Student: The target is a DUF551 domain-containing protein from Aeromicrobium, and the starting binder is a nanobody. I number each chain sequentially from its first residue, not by an antibody scheme.
Target sequence: MTPPPRIRPQHVWVNLSTVQHAPAVYPGVLVEWRPVVKGWEALCTWASPDGVVHTGWLPAARLKPASG
Starting nanobody sequence: QVQLQESGGGLVQAGGSLRLSCAASGGTSSIAMMGWFRQAPGKEREFVAASQWSNGRTYYADSVRGRFTISRDNAKNTVYLEMNSLKPEDTAVYYCAALRFRYSGDDGDTARTFWGQGTQVTVSS

Predicted starting complex, target first:
Amino acid sequence: MTPPPRIRPQHVWVNLSTVQHAPAVYPGVLVEWRPVVKGWEALCTWASPDGVVHTGWLPAARLKPASG
Amino acid sequence: QVQLQESGGGLVQAGGSLRLSCAASGGTSSIAMMGWFRQAPGKEREFVAASQWSNGRTYYADSVRGRFTISRDNAKNTVYLEMNSLKPEDTAVYYCAALRFRYSGDDGDTARTFWGQGTQVTVSS
């Protein structure tokens, strides 16, 4: 019997920049990946500068591992 | 460079079974997702099954849920797709795919999907 999968959170930068609102790069946590028809998305939670916390599925291209 | 080598395809009668393998080499410590997509003639490539590397969670397209099982061997960086109760509509080239997600100074190199060359699965009626 296999134990259930454990969540392995990863610190990431979440890039929500657009042509009209760049830069919009926020600290966040990636908690899980999922496949989609043509590729991959990750479930992330991130904080905007005003302290509001967001959660959502984001394309891999918007995500970057945080490092020192 | 992540390199992916598929094996195990072939011809099988409807209701039969096949087991695909995909071994990864080169830069495998940063693989986040690994799994299978397929492409039937005249159709776009579509997701089949995948495993998240860090926690072992598995995912299936609705069309294969209950018939296909993905598993992995972490020591060999290999995923397997056990395909049971095969149907003619499963006929396709099956591609192994791996998402590499790693730190990089080049934004274009932080999230990249690597693909195998594909293995043909043909299910006759």
How does this first design sit on the target?

Tutor: Mostly through greasy contacts, with some charge pairs around them. In CDR3, the binder's Phe101 touches the target's Gln10, Val12, Leu30, Trp33, Leu63, Lys64 and Pro65, while Leu99 rests against Trp33 and Trp40. From CDR1, Ala32 meets Trp33, and Met33 meets Trp33, Arg34 and Trp40. In CDR2, Arg57 pairs with the target's Glu32, Asn55 touches Pro5, and the side chains of Gln52 and Tyr59 hydrogen-bond to the backbone of Trp33. Framework Glu44 pairs with Lys38, and CDR3's Asp107 with Lys64.

Student: Has any of this been measured?

Tutor: No. The structures and the changes in binding are both a computational model's predictions, not observations. Whether any of these designs really binds is unknown.

Student: Take S104R, in CDR3. Which better describes this candidate: a stronger binder than the baseline, or a weaker one?

Tutor: Neither; it is predicted to bind equivalently, so the baseline stays. Ser104 only grazes the target's Lys64, and Arg104 finds no lasting partner. Neighboring Tyr103 picks up Pro65 and Ala66, without a predicted gain. Positive charge near a lysine has little to attract it, which may be why the arginine stays unattached.

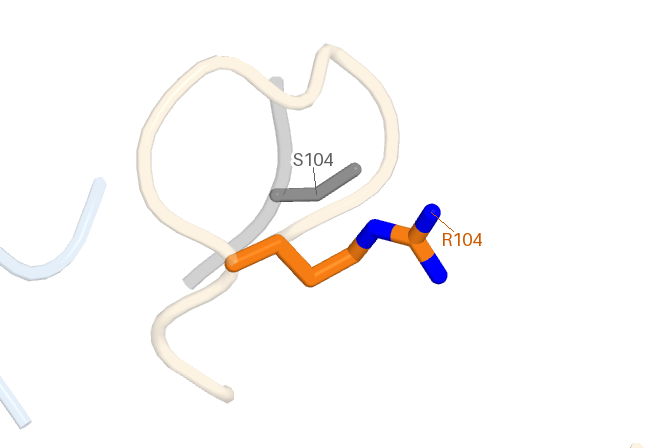
Close-up of S104R, with the old side chain in gray and the new one in orange; no target residue (blue) is close enough to be drawn. Only one of the repeated predictions is pictured each time, with dashes for its possible hydrogen bonds; the text counts only contacts that most of the models share.

Student: Next door is Y103R. In which direction does it push binding?

Tutor: Nowhere; the prediction stays put, and so does the baseline. Tyr103 touches the target's Ser67. Arg103 still reaches Ser67 and adds Pro65, while Gln52 loses its hydrogen bond to the backbone of Trp33. An arginine's long chain can lie against such residues much as a tyrosine does, which probably explains the tie.

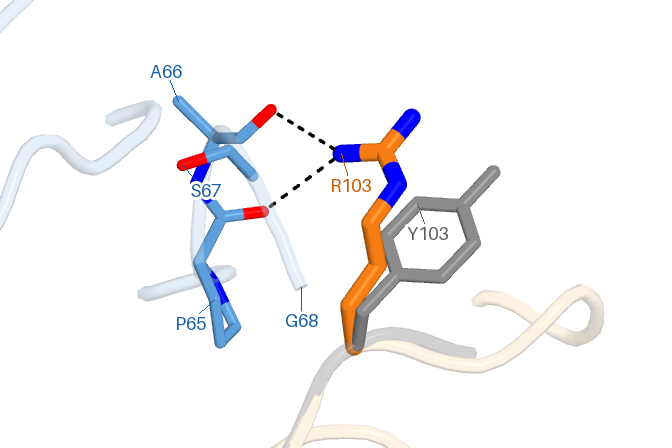
Close-up of Y103R beside the target's Pro65, Ala66, Ser67 and Gly68.

Student: Now M33F, in CDR1. Is this candidate predicted to bind the target more strongly?

Tutor: No, it appears to bind more weakly, so Met33 stays. Met33 lies against the target's Trp33, Arg34 and Trp40. With phenylalanine there, the model no longer places the nanobody convincingly, so there are no new contacts to compare. Perhaps the stiffer ring fits poorly among the present neighbors, where flexible methionine can adapt.

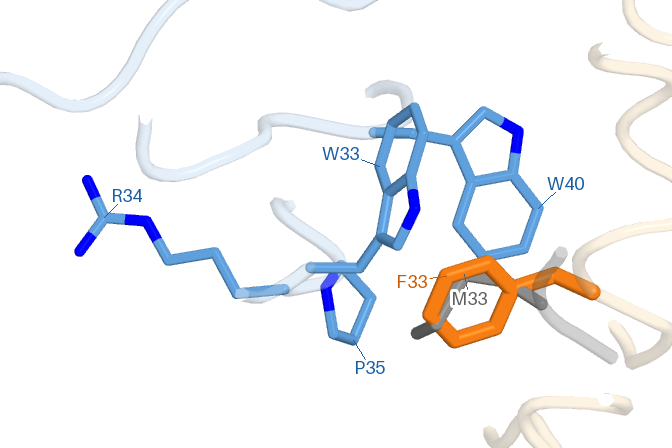
Close-up of M33F near the target's Trp33, Arg34, Pro35 and Trp40.

Student: And F101I, at that large CDR3 contact: harmful or helpful?

Tutor: Harmful, apparently; the model expects weaker binding, and Phe101 is kept. That ring touches seven target residues, from Gln10 and Val12 across to Lys64 and Pro65. Isoleucine is also greasy, but smaller and not aromatic, and the predicted placement becomes unreliable. It likely leaves part of the surface uncovered.

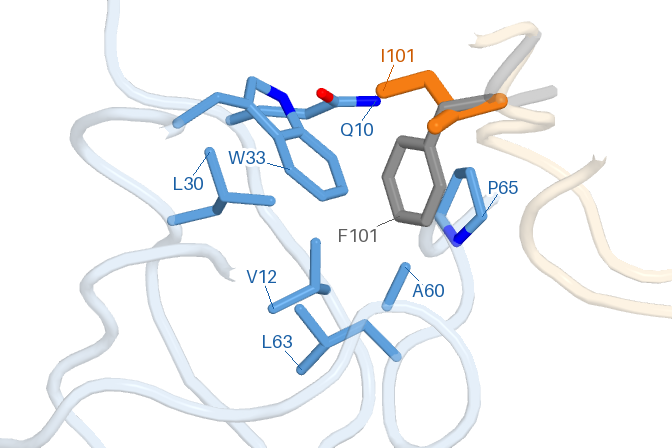
F101I laid onto the earlier design's pose, with the target's Gln10, Val12, Leu30, Trp33, Ala60, Leu63 and Pro65.

Student: D107E keeps the negative charge in CDR3. Does it weaken the interaction between the binder and the target?

Tutor: No, the interaction is predicted to be essentially unaffected, and the baseline is unchanged. Asp107 forms a salt bridge with the target's Lys64, whereas the longer Glu107 only brushes it. Since losing the bridge costs nothing visible, it probably contributes little here.

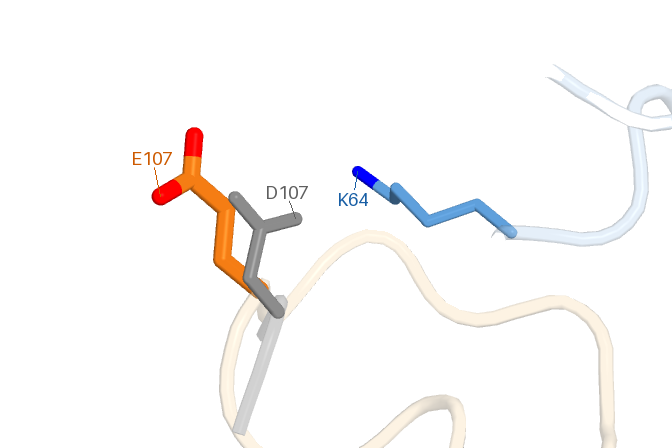
Close-up of D107E and the target's Lys64.

Student: N55G strips a CDR2 side chain away. Would it hurt the binder's grip on the target?

Tutor: No, binding should hold steady by the model's estimate, with no change of baseline. Asn55 touches the target's Pro5, and Gly55 has no side chain to do so. Gln52 also lets go of Trp33. In exchange, the binder's Phe47 reaches Val37, Ala50 reaches Pro35 and Thr110 reaches Pro65. Those small gains may offset the losses.

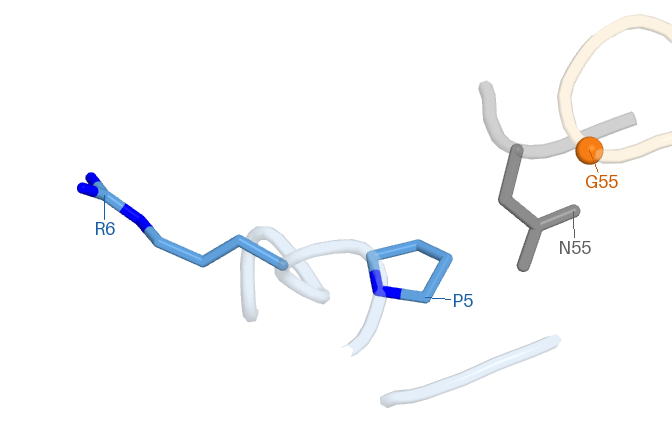
Close-up of N55G near the target's Pro5 and Arg6.

Student: T110S removes one methyl group in CDR3. Which better describes this candidate: a stronger binder than the baseline, or a weaker one?

Tutor: A stronger one, by prediction, so T110S is carried forward into a new baseline. Thr110 skims the target's Leu63, Lys64 and Pro65; Ser110 settles against Lys64. Elsewhere Phe37 gains Gly39, Phe47 gains Val37 and Leu99 gains Ala60. A plausible reading is that the smaller side chain lets the nanobody sit closer, though the contacts don't prove it.

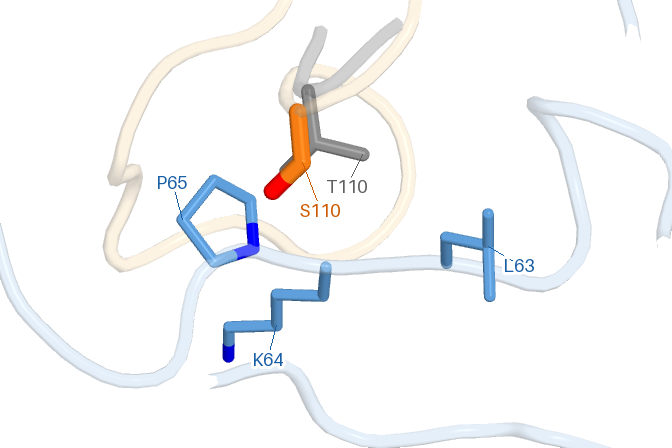
Close-up of T110S beside the target's Leu63, Lys64 and Pro65.

Student: On that new baseline comes a triple candidate, A32I + L99F + D106Y, with one mutation in CDR1 and two in CDR3. In which direction does it push binding?

Tutor: Upward, according to the model, and all three mutations are carried forward. Ile32 still touches the target's Trp33, as Ala32 did, but with a bulkier greasy side chain. Phe99 keeps Leu99's partners, Trp33, Trp40 and Ala60, and brings an aromatic ring to them. Tyr106 merely grazes Lys64, where Asp106 had no steady contact. Gln52 loses its contacts with Trp33, and Asp107 its salt bridge to Lys64. Fuller greasy coverage of the tryptophans may outweigh those polar losses, but the mutations came together, so none can be credited alone.

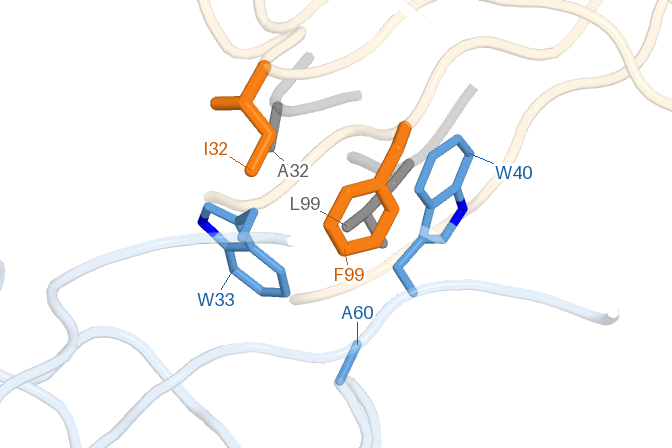
Close-up of L99F and A32I around the target's Trp33, Trp40 and Ala60.

Student: F99V then alters one of those new residues. Is this candidate predicted to bind the target more strongly?

Tutor: No, it appears to bind far more weakly, and Phe99 stays. Phe99 covers the target's Trp33, Trp40 and Ala60. With valine, the model finds no placement it trusts. Valine is greasy but much smaller and has no ring, so it probably cannot fill the space between those residues.

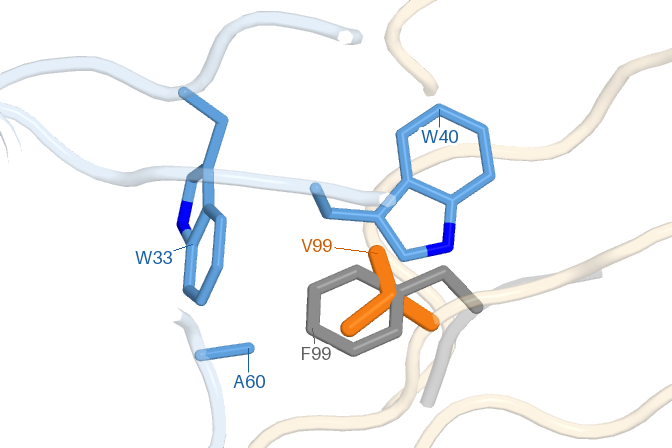
Close-up of F99V with the target's Trp33, Trp40 and Ala60.

Student: Y103V returns to position 103. Harmful or helpful?

Tutor: Neither, apparently; the predicted binding is about level, and Tyr103 remains in the baseline. Tyr103 now touches the target's Pro65, Ala66, Ser67 and Gly68, while Val103 keeps only Pro65. Losing three neighbors without a predicted penalty suggests that this edge of the interface carries little weight.

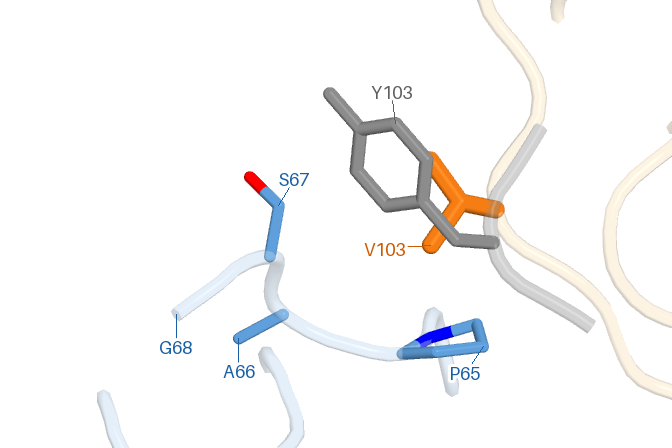
Close-up of Y103V near the target's Pro65, Ala66, Ser67 and Gly68.

Student: Another triple: Q52W in CDR2, plus F99L + R102Q in CDR3. Does it weaken the interaction between the binder and the target?

Tutor: Yes, the model has it weakening the interaction severely, so all three are dropped. In the baseline, Gln52 and Arg102 only graze the target, at Trp33 and Pro65, while Phe99 is well buried against Trp33, Trp40 and Ala60. No reliable placement emerges for the candidate. Shrinking Phe99 is a reasonable suspect, since valine alone failed there, but a bulky Trp52 could also clash. The blame can't be divided.

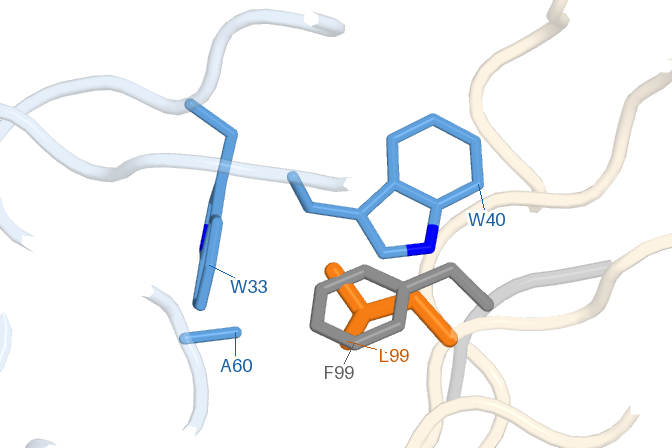
Close-up of F99L, one of the three mutations, with the target's Trp33, Trp40 and Ala60.

Student: What about F101M + Y103T + T113V, all in CDR3? Would it hurt the binder's grip on the target?

Tutor: Yes, it would weaken binding greatly, if the model is right, and the baseline stands. Phe101 holds its seven target residues, Tyr103 touches the stretch from Pro65 to Gly68, and Thr113 hydrogen-bonds to Trp40. The model can't settle the changed nanobody on the site. Methionine lacks phenylalanine's ring and valine can't make threonine's side-chain hydrogen bond, so either may matter. Position 103 seems a less likely culprit, given how it tolerates arginine and valine.

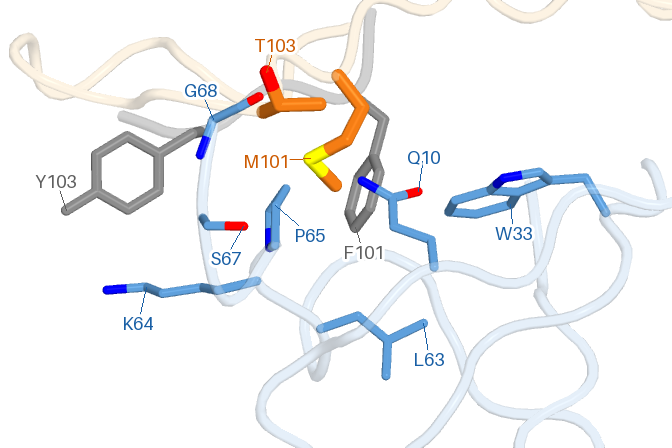
F101M and Y103T laid onto the earlier design's pose, with the target's Gln10, Trp33, Leu63, Lys64, Pro65, Ser67 and Gly68.

Student: I32F in CDR1 joins F101L + R102P in CDR3. Which better describes this candidate: a stronger binder than the baseline, or a weaker one?

Tutor: A weaker one, by a wide predicted margin; none of the three is kept. Ile32 rests on the target's Trp33, Phe101 spans its usual seven residues, and Arg102 grazes Pro65. No dependable pose replaces that arrangement. Leucine at 101 is again greasy but ringless, which fits the earlier loss with isoleucine. Still, proline can stiffen a loop and Phe32 is bulkier, so the cause stays open.

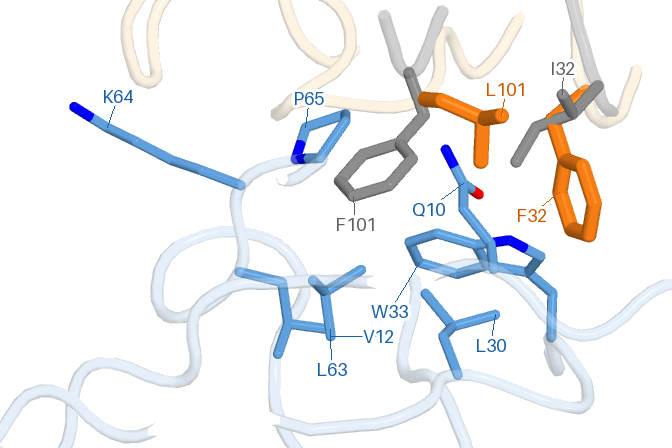
F101L and I32F laid onto the earlier design's pose, with the target's Gln10, Val12, Leu30, Trp33, Leu63, Lys64 and Pro65.

Student: Y59F in CDR2 comes with F99L + F101L in CDR3. In which direction does it push binding?

Tutor: Downward, and steeply, in the model's view, so the baseline holds. Tyr59 hydrogen-bonds to the backbone of the target's Trp33 and touches Arg34 and Pro35; phenylalanine has no hydroxyl for that bond. Meanwhile both large CDR3 rings become leucines, and the predicted placement falls apart. Losing two aromatic side chains at the center is the likelier problem, though this candidate can't separate the three.

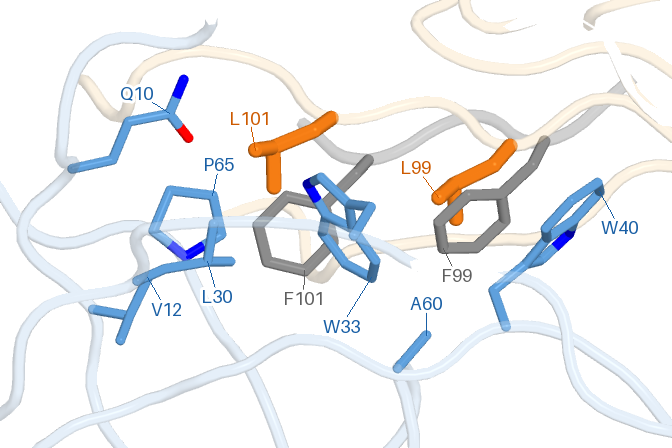
Close-up of F101L and F99L with the target's Gln10, Val12, Leu30, Trp33, Trp40, Ala60 and Pro65.

Student: Y103W puts a larger ring at 103. Is this candidate predicted to bind the target more strongly?

Tutor: No, it appears comparable, and Tyr103 is retained. Trp103 touches only Gly68, where Tyr103 also reached Pro65, Ala66 and Ser67. The backbone of Gly108 gains a hydrogen bond to the target's Lys64. More aromatic surface doesn't seem to help at this edge.

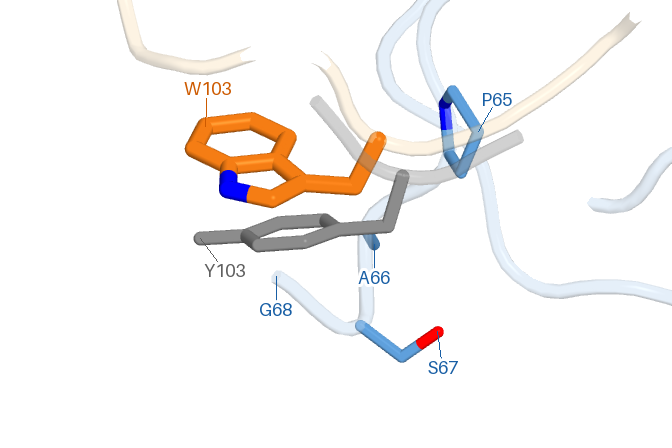
Close-up of Y103W near the target's Pro65, Ala66, Ser67 and Gly68.

Student: M33F comes up again, now on a baseline carrying T110S, A32I, L99F and D106Y. Harmful or helpful?

Tutor: Helpful this time, apparently; the model predicts stronger binding, and M33F is carried forward. Phe33 keeps Met33's contacts with the target's Trp33, Arg34 and Trp40 and adds Pro35. Gly108's backbone gains a hydrogen bond to Lys64, while Ala50 loses Trp40 and Tyr59 loses its bond to the backbone of Trp33. The same mutation looked worse on the starting design, so its value seems to depend on its neighbors. Which of the four earlier changes makes room for it isn't shown.

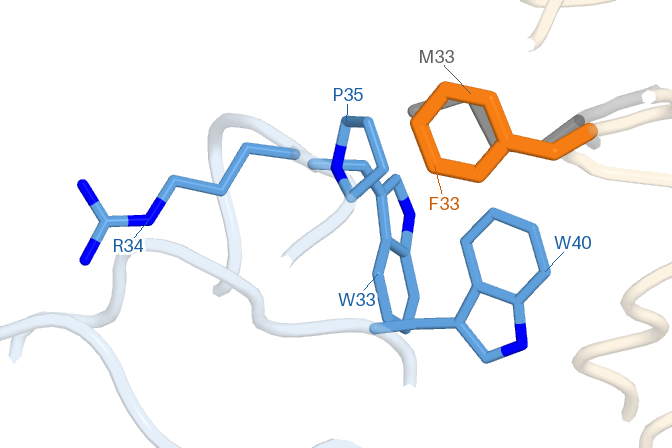
Close-up of M33F on the later baseline, with the target's Trp33, Arg34, Pro35 and Trp40.

Student: Here Y59F stands alone. Does it weaken the interaction between the binder and the target?

Tutor: No, the interaction is predicted to be essentially unaffected, and Tyr59 stays. Both residues touch the target's Pro35. In this baseline Tyr59 has already lost its hydrogen bond to Trp33, so removing the hydroxyl probably gives up little.

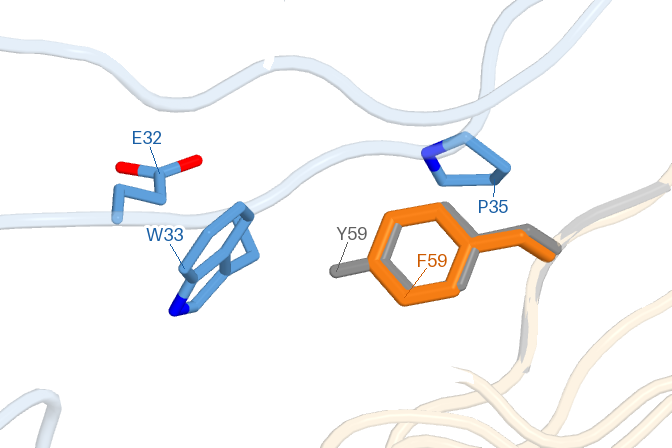
Close-up of Y59F with the target's Glu32, Trp33 and Pro35.

Student: And Y103N, a small polar residue in CDR3? Would it hurt the binder's grip on the target?

Tutor: No, binding should hold steady as modelled, and the baseline doesn't change. Tyr103 touches the target's Ser67 and Gly68; Asn103 barely meets Pro65 and Ser67, and Gly108's hydrogen bond to Lys64 disappears. Neither loss shows in the prediction, which again suggests that this edge is forgiving.

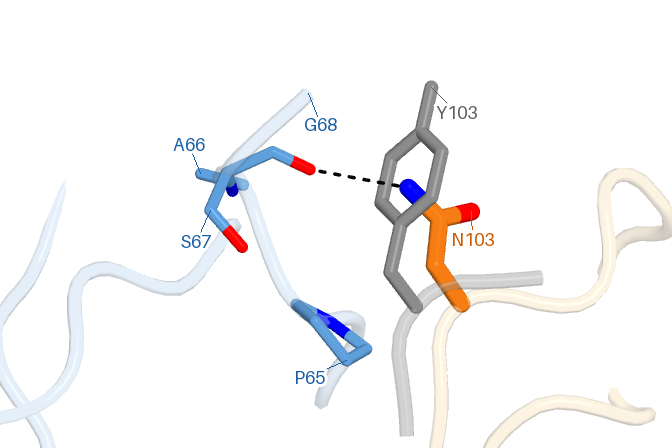
Close-up of Y103N near the target's Pro65, Ala66, Ser67 and Gly68.

Student: Which design ends up best, then?

Tutor: The one carrying T110S, A32I, L99F, D106Y and M33F, predicted to bind far more strongly than the starting design.
Best design sequence: QVQLQESGGGLVQAGGSLRLSCAASGGTSSIIFMGWFRQAPGKEREFVAASQWSNGRTYYADSVRGRFTISRDNAKNTVYLEMNSLKPEDTAVYYCAAFRFRYSGYDGDSARTFWGQGTQVTVSS

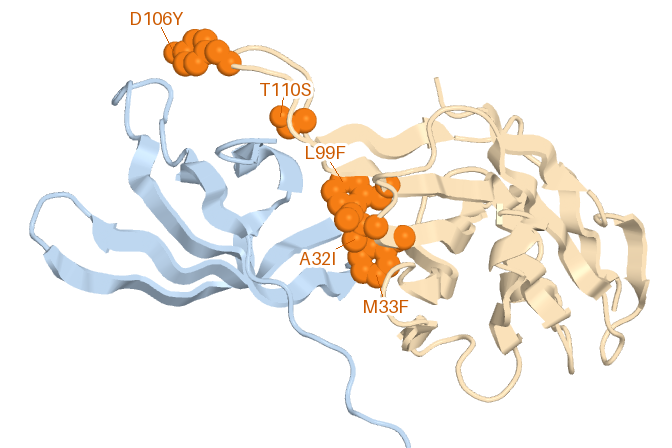
The whole final complex, with the target in pale blue, the binder in pale orange and the side chains that differ from the start as orange spheres.

Student: What does this target want from a binder?

Tutor: The predictions favor large greasy side chains, mostly aromatic, over the target's Trp33, Trp40 and Ala60 and the neighboring patch from Val12 to Pro65. Position 101 should stay phenylalanine: isoleucine alone is predicted to be worse, and the candidates with methionine or leucine also fail, though in company. Position 99 favors phenylalanine once the other changes are in place. Valine alone is far worse there, and both candidates that restore leucine do badly, again with other mutations present. Position 33 favors phenylalanine only in the later setting, and isoleucine at 32 belongs to a successful set without being proven alone.

Student: And around that core?

Tutor: At 110, the small serine is favored over threonine. Position 103 accepts arginine, valine, tryptophan or asparagine with little predicted change, so it is a place to adjust other properties. Single changes at 55, 59, 104 and 107 are tolerated too. Arg57 with the target's Glu32, and Glu44 with its Lys38, keep matched charges in the final model; neither was varied, so keeping them is simply prudent. Thr113's hydrogen bond to Trp40 also persists, and its only replacement came in a failed triple. Above all, avoid trimming the rings at 99 and 101, and retest a rejected mutation once its surroundings change, as position 33 shows.